# Recognition of an ASCH domain protein by a helical minibinder

The target is an ASCH domain-containing protein from Sphingomonadaceae. Its binding site joins a helical face, where hydrophobic side chains lie among acidic ones, to strands and loops bearing tryptophans and arginines.

Target sequence: MADGRGGGVKALSLWQPWASAVALGHKQIETRHWSTRYRGPIAVHAAKRWTKDERWYADCFADIYACPALRDPPLGMIVAVAELRSVARTEDLVGTITRKEDALGNFGPGRFGWTLANVVPLDNPIAARGMQGLFDLPVDLSHAVRAAIL

Starting binder, 71 residues: MSEEIKLAERLKKDGDPDDIDAFIKVVFSRDYDNDDDAFADAILKSLDDDNREILKKKVVERAKEIIEEDQ

Folding the sequences together gives this model.
Amino acid sequence: MADGRGGGVKALSLWQPWASAVALGHKQIETRHWSTRYRGPIAVHAAKRWTKDERWYADCFADIYACPALRDPPLGMIVAVAELRSVARTEDLVGTITRKEDALGNFGPGRFGWTLANVVPLDNPIAARGMQGLFDLPVDLSHAVRAAIL
Amino acid sequence: MSEEIKLAERLKKDGDPDDIDAFIKVVFSRDYDNDDDAFADAILKSLDDDNREILKKKVVERAKEIIEEDQ
Repeated sequence: MADGRGGGVKALSLWQPWASAVALGHKQIETRHWSTRYRGPIAVHAAKRWTKDERWYADCFADIYACPALRDPPLGMIVAVAELRSVARTEDLVGTITRKEDALGNFGPGRFGWTLANVVPLDNPIAARGMQGLFDLPVDLSHAVRAAIL
Repeated sequence: MSEEIKLAERLKKDGDPDDIDAFIKVVFSRDYDNDDDAFADAILKSLDDDNREILKKKVVERAKEIIEEDQ
């Protein structure tokens, strides 16, 4: 069985503060309007946008999650590695997830919930450019990510 | 007038729980691949700093109420 060394580490970009909410264990299901057959390690990438609006969202999340670290998050960086355990339709998840997960994510119909497990936050986030979709990190970044979680 | 602008105007005038609940669904439903942030951005951009702070307090209070287990 290949350990994924034939391809780059898969990554997914999130806006802050959602990326740090995942990295710090407050958000366990990321929803998207698209699905994937991929299962396995996924690098969590925090996008760099940090305007007055993102600060407003971050202040909200910091209070709601009781987590002050969300007010000063990493930007433009890989912040964690998680295991993409499952992908299910939001219609199948509603009523099975916690109220916190449901209230602070988009579980409307026609979407997919990506369950992220075994989250390993990086002590030293790694600078990386974000991309749309589920993307492969360049080889050098993939090596750095793998080394960081050992 | 779009539904987003109508919601923004109601949020400025009062704190009807149904309007706060609707806003929570919009503001916390962002994803990187989709430009759905236009709704929340339009509302926030229409507010000065004082009203942003007021709205933040309402949103935080209401979200905590929704999350509380035995409520």

All structures and effects on binding are computed rather than measured. Each round makes substitutions in the parent sequence, the best binder so far, and is judged against it.

## Round 1: R30->A + D70->N

Binder loop residue R30 lies against target W18 and Y57, hydrogen-bonding to the latter, while D70 in helix 4 has no steady partner. The pair is expected to reduce affinity. A30 retains only target W18, and N70 grazes target R99. In this background, losing the tyrosine contact may outweigh removing a positive charge near target R49.

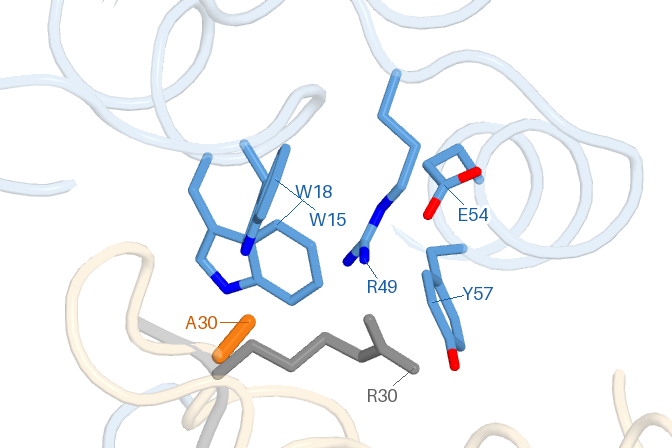
R30->A near target W18, R49 and Y57, with the old side chain gray, the new one orange and target residues blue. Only one of the repeated predictions is pictured each time, with dashes for its possible hydrogen bonds; only those that persist from model to model count as bonds in the text.

## Round 2: Y32->G + D41->K + D70->N

Binder loop residue Y32 touches target S13, L14, W15, A47, M131 and Q132. D41 in helix 3 hydrogen-bonds to target Y57, and D70 is free. The variant is predicted to bind worse. G32 only skims the surface, K41 approaches the like-charged target R49, and N70 meets target R99. Uncompensated loss of aromatic packing is a plausible cause.

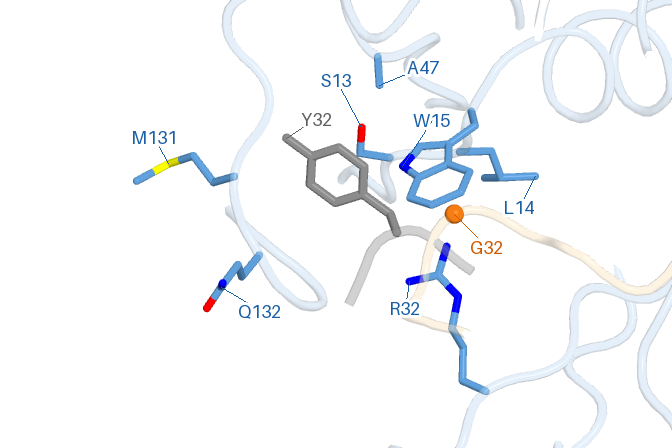
Y32->G beside target S13, L14, W15 and M131.

## Round 3: I24->E + D33->T

Binder I24 in helix 2 brushes target A103. Loop residue D33 forms a salt bridge with target R32 and hydrogen bonds with target W34 and the G133 backbone. The modelled interface deteriorates sharply. E24 remains peripheral, while T33 hardly reaches target R32. Neutral threonine probably cannot sustain the carboxylate's network, though glutamate may also disturb the binder's fold.

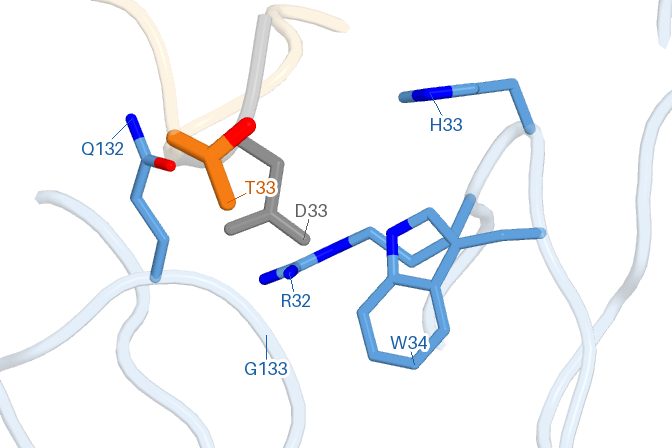
D33->T beside target R32, W34 and G133.

## Round 4: F28->M + Y32->G + N34->E

Binder F28 in helix 2 rests on target C60, F61, I64 and L104. In the loop, Y32 covers the patch around target W15, and N34 grazes target H33. Predicted affinity falls. M28 keeps target F61 and I64 and adds a backbone hydrogen bond to target W18, but G32 and E34 have no stable partners. The loss of loop packing may be responsible.

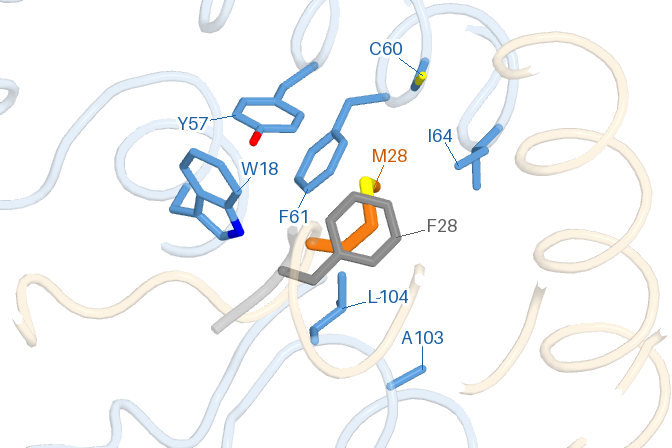
F28->M among target W18, F61, I64 and L104.

## Round 5: D31->I + D33->L + V60->R

Binder D31 bonds to target W15 and R111, and D33 to target R32, W34 and G133. V60 in helix 4 sits on target C60, D63 and I64. This design is predicted to bind far worse. I31 makes only glancing contacts, and L33 moves to target N106. R60 forms salt bridges with target D59 and D63, apparently too little to offset the loop's lost polar bonds.

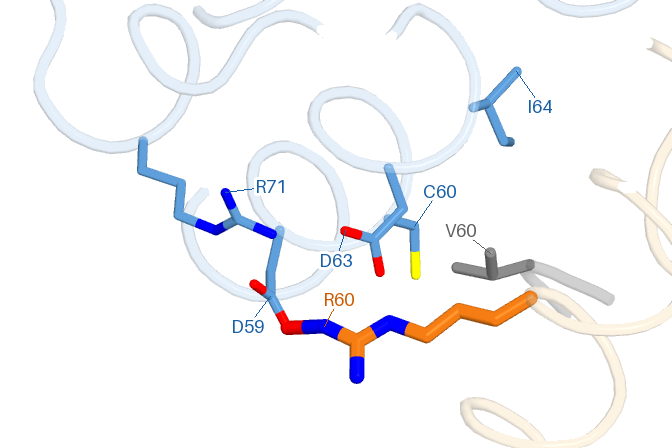
V60->R near target D59, D63 and R71.

## Round 6: L44->F + A63->T + I66->V

Binder L44 in helix 3 contacts target D53, W56 and Y57, while A63 and I66 in helix 4 touch target I64 and A103, respectively. Expected affinity is essentially unchanged, and the parent sequence stays. F44 and T63 keep the same partners, and V66 shifts to target R99. These positions seem to tolerate modest changes in size.

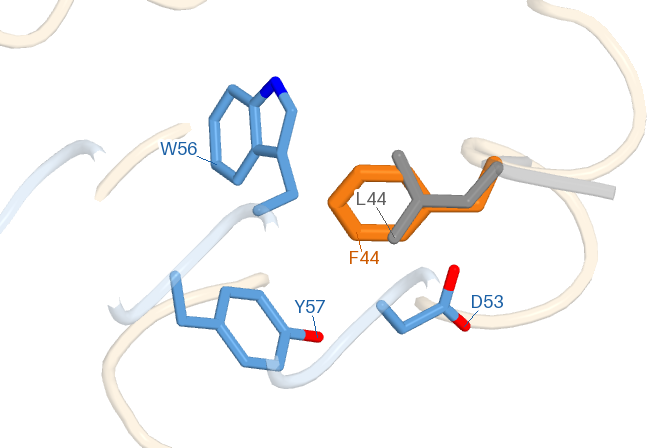
L44->F against target D53, W56 and Y57.

## Round 7: I24->V + D33->T + V60->E

Binder I24 lightly touches target A103, D33 engages target R32 and W34, and V60 lies against target C60, D63 and I64. The substitutions are expected to reduce affinity greatly. No reliable bound arrangement emerges, so new contacts cannot be assigned. Losing the aspartate network and placing glutamate near target D63 could both contribute.

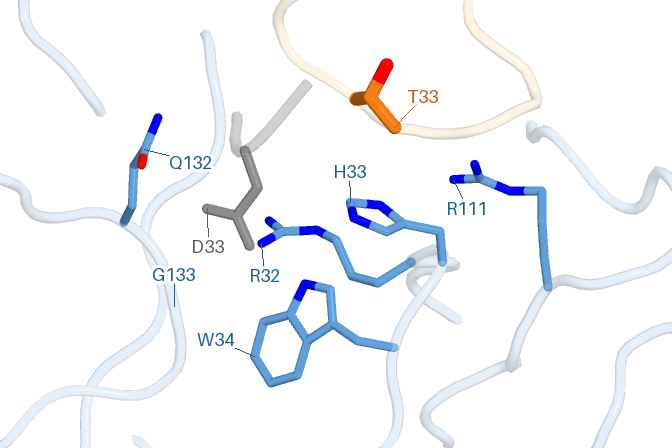
D33->T near target R32, W34 and G133, with the variant laid onto the parent's pose.

## Round 8: V27->L + R30->A + Y32->G

Binder V27 in helix 2 touches target Y57, R30 contacts target W18 and Y57, and Y32 covers the patch around target W15. The modelled interface improves, and this variant becomes the parent sequence.

L27 spans target Y57 and F61 and makes a backbone hydrogen bond to target W18. A30 stays against that tryptophan, while G32 just brushes target W15. Both loop substitutions previously appeared in losing combinations, so their effect seems to depend on context. A longer leucine and a trimmer loop may together seat helix 2 better.

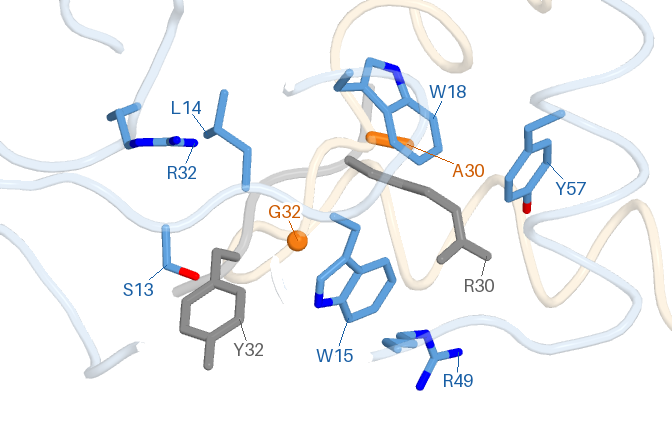
Y32->G + R30->A near target W15, W18, R49 and Y57.

## Round 9: S29->F + D49->W

Binder S29, ending helix 2, hydrogen-bonds to the backbone of target N106, and D49 in helix 4 pairs with target K52. Binding is predicted to be much worse. F29 lies against target T31 and N106, and W49 against target K52. Bulky rings appear to be poor replacements for a hydrogen bond and a salt bridge at these polar spots.

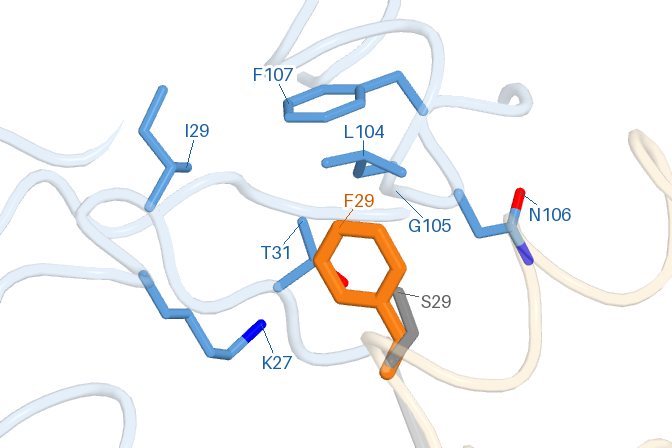
S29->F beside target T31, G105 and N106.

## Round 10: F28->M + A40->L

Binder F28 now contacts target F61, I64, Y65 and L104, with a backbone hydrogen bond to target K27. A40 in helix 3 scarcely reaches target Y57. The pair is expected to enhance affinity, and both substitutions enter the parent sequence.

L40 packs against target W18 and Y57, M28 retains target F61, I64 and L104, and binder S29 switches to target R111. Leucine plausibly fills space that alanine leaves empty while flexible methionine adapts, but their contributions cannot be separated.

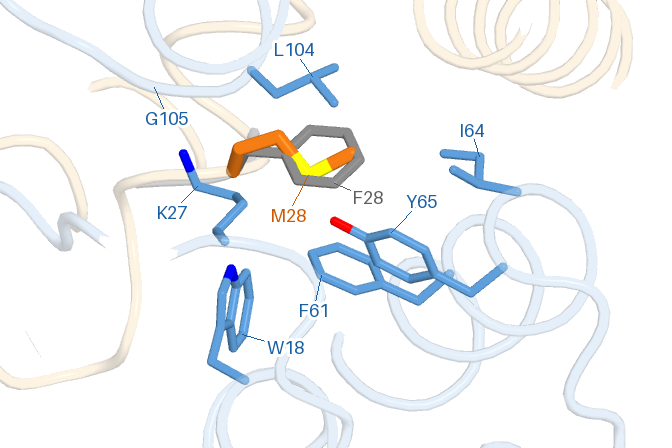
F28->M among target F61, I64, Y65 and L104.

## Round 11: S29->G + D35->S

Binder S29 hydrogen-bonds to target R111, while loop residue D35 forms a salt bridge with that arginine and contacts target H33. The modelled interface deteriorates. Both new residues make only faint contacts, and binder D31 loses its backbone bond to target W15. Removing a charge and adding glycine's flexibility may loosen the loop.

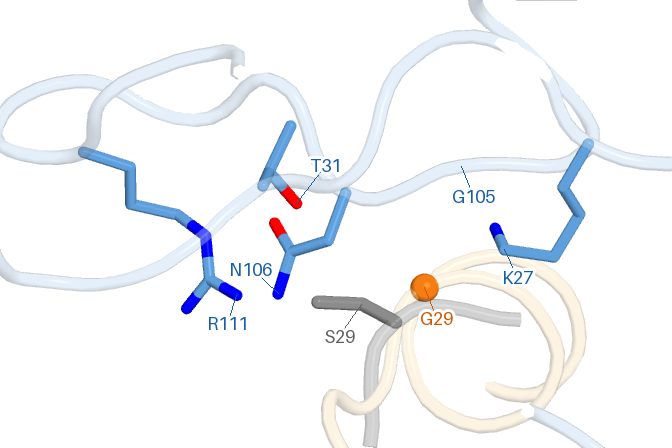
S29->G near target T31, N106 and R111.

## Round 12: N34->E + D36->L

Binder N34 now rests on target R32 and hydrogen-bonds to target R111 and the T31 backbone. D36 in helix 3 bonds to target N106 and R111. The variant is predicted to bind worse. E34 finds no lasting partner, and L36 only skims the aspartate's former ones. Asparagine's length and hydrogen-bond donor may matter more here than glutamate's charge.

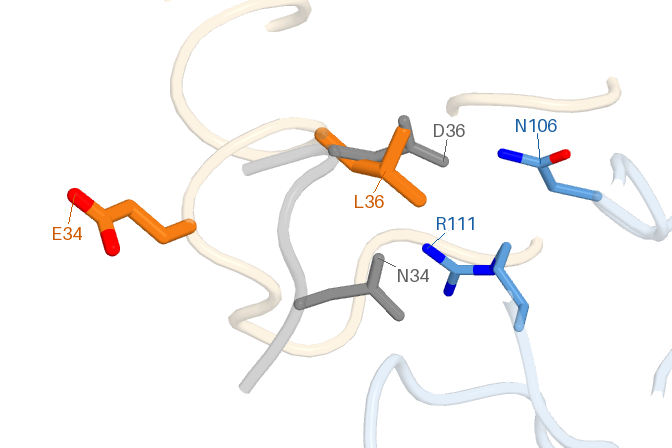
N34->E + D36->L near target N106 and R111, with the old binder laid onto the new pose.

## Round 13: K25->F + L44->Y + A63->D

Binder K25 in helix 2 forms a salt bridge and a hydrogen bond with target D102. L44 touches target D53, W56 and Y57, and A63 touches target I64. Expected affinity drops steeply. The binder's placement is too uncertain for contacts to explain why. Losing the lysine's bonds, crowding in a tyrosine and setting a charge against isoleucine are all possible causes.

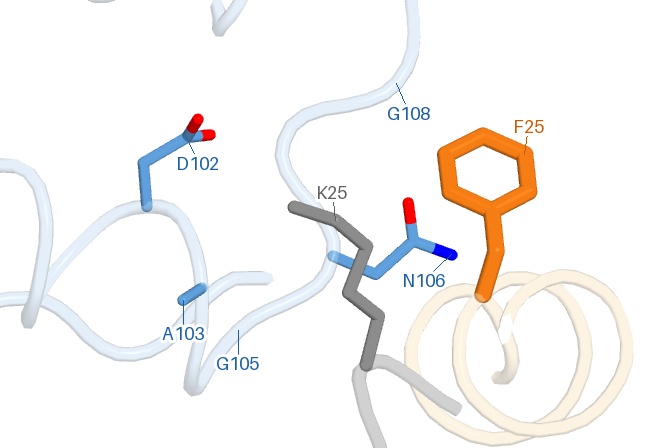
K25->F near target D102 and G105, with the variant superposed on the parent's pose.

## Round 14: D31->G + D36->L + D70->N

Binder D31 contacts target L14, W18 and R32 and bonds backbone to backbone with target W15. D36 engages target N106 and R111, and D70 touches target K100. Predicted binding is about the same, so the parent sequence stands. G31 preserves the backbone bond, which needs no side chain, while L36 and N70 rest against their predecessors' partners. The salt bridges of both replaced interface aspartates, D31 and D36, seem dispensable.

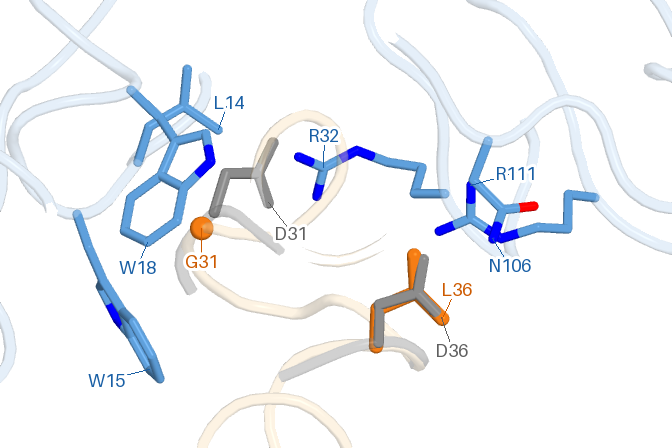
D31->G + D36->L near target W15, R32, N106 and R111.

## Round 15: N34->Y + V60->M

Binder N34 links target T31, R32 and R111, while V60 sits on target C60, D63 and I64. The modelled interface deteriorates severely. Y34 moves to target W15, and binder D31 loses its backbone bond there. M60 touches only the acidic target D59 and D63. A distorted loop and lost hydrophobic packing may share the blame.

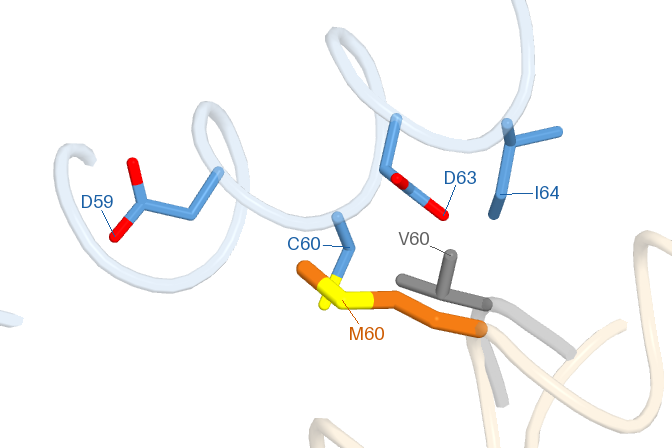
V60->M beside target D59, C60, D63 and I64.

## Round 16: L27->E + D31->L + D33->Q

Binder L27 lies on target Y57 and F61, D31 bonds to target W15 and R32, and D33 holds target R32 and W34. These substitutions are expected to reduce affinity markedly. The binder shifts, leaving E27 just within reach of target Y57, L31 on target W18 and Q33 on target E30. The likely cause is simultaneous disruption of hydrophobic packing and the loop's polar bonds.

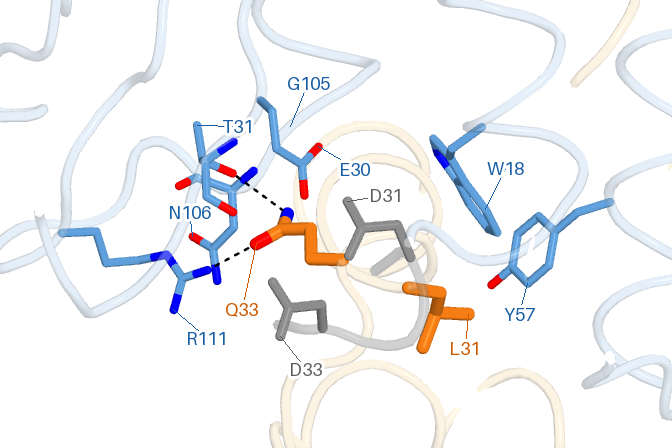
D33->Q + D31->L near target W18, E30 and T31.

## Round 17: D31->G + D41->K

Binder D31 contacts target L14, W15, W18 and R32, and D41 sits near the like-charged target D53. The variant is predicted to bind about equally well and is not carried forward. G31 again keeps the backbone bond to target W15. K41 gains salt bridges with target D53 and E54, perhaps offset by repulsion from target R49.

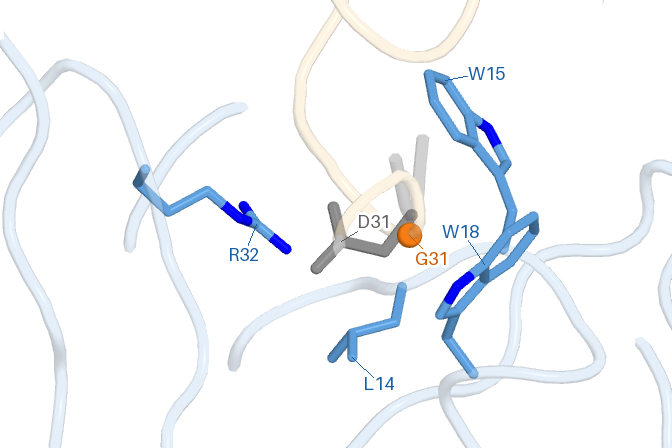
D31->G beside target L14, W15, W18 and R32.

## What the target wants from a binder

The best design comes from round 10 and carries V27->L + F28->M + R30->A + Y32->G + A40->L. It is predicted to bind far better than the starting binder, with a confidently modelled interface.

Final sequence: MSEEIKLAERLKKDGDPDDIDAFIKVLMSADGDNDDDAFLDAILKSLDDDNREILKKKVVERAKEIIEEDQ

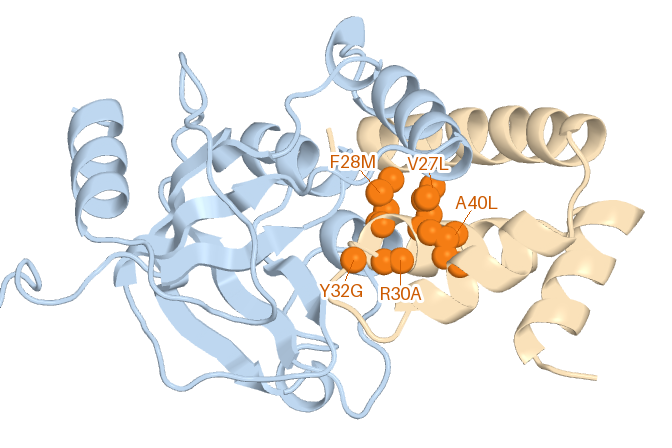
The final complex, with the target pale blue, the binder pale orange and side chains that differ from the start as orange spheres.

The predictions favor hydrophobic side chains at binder positions 27, 28, 40 and 44, covering target W18, W56, Y57, F61 and I64, with a compact valine at binder position 60. Small residues at binder positions 30 and 32 are favored in combination with L27.

Along the polar region, they favor binder D33 against target R32 and W34, and the short polar S29, N34 and D35 around target R111. Binder K25 complements target D102, and binder D49 complements target K52. Binder position 31 seems to need mainly its backbone bond to target W15, which glycine keeps and the isoleucine and leucine variants lose.

Because substitutions come in groups, these individual preferences remain inferences. The predictions most consistently disfavor combinations that replace binder S29, D33 or N34, put a long or charged residue at position 60, or introduce acidic side chains against the target's hydrophobic face.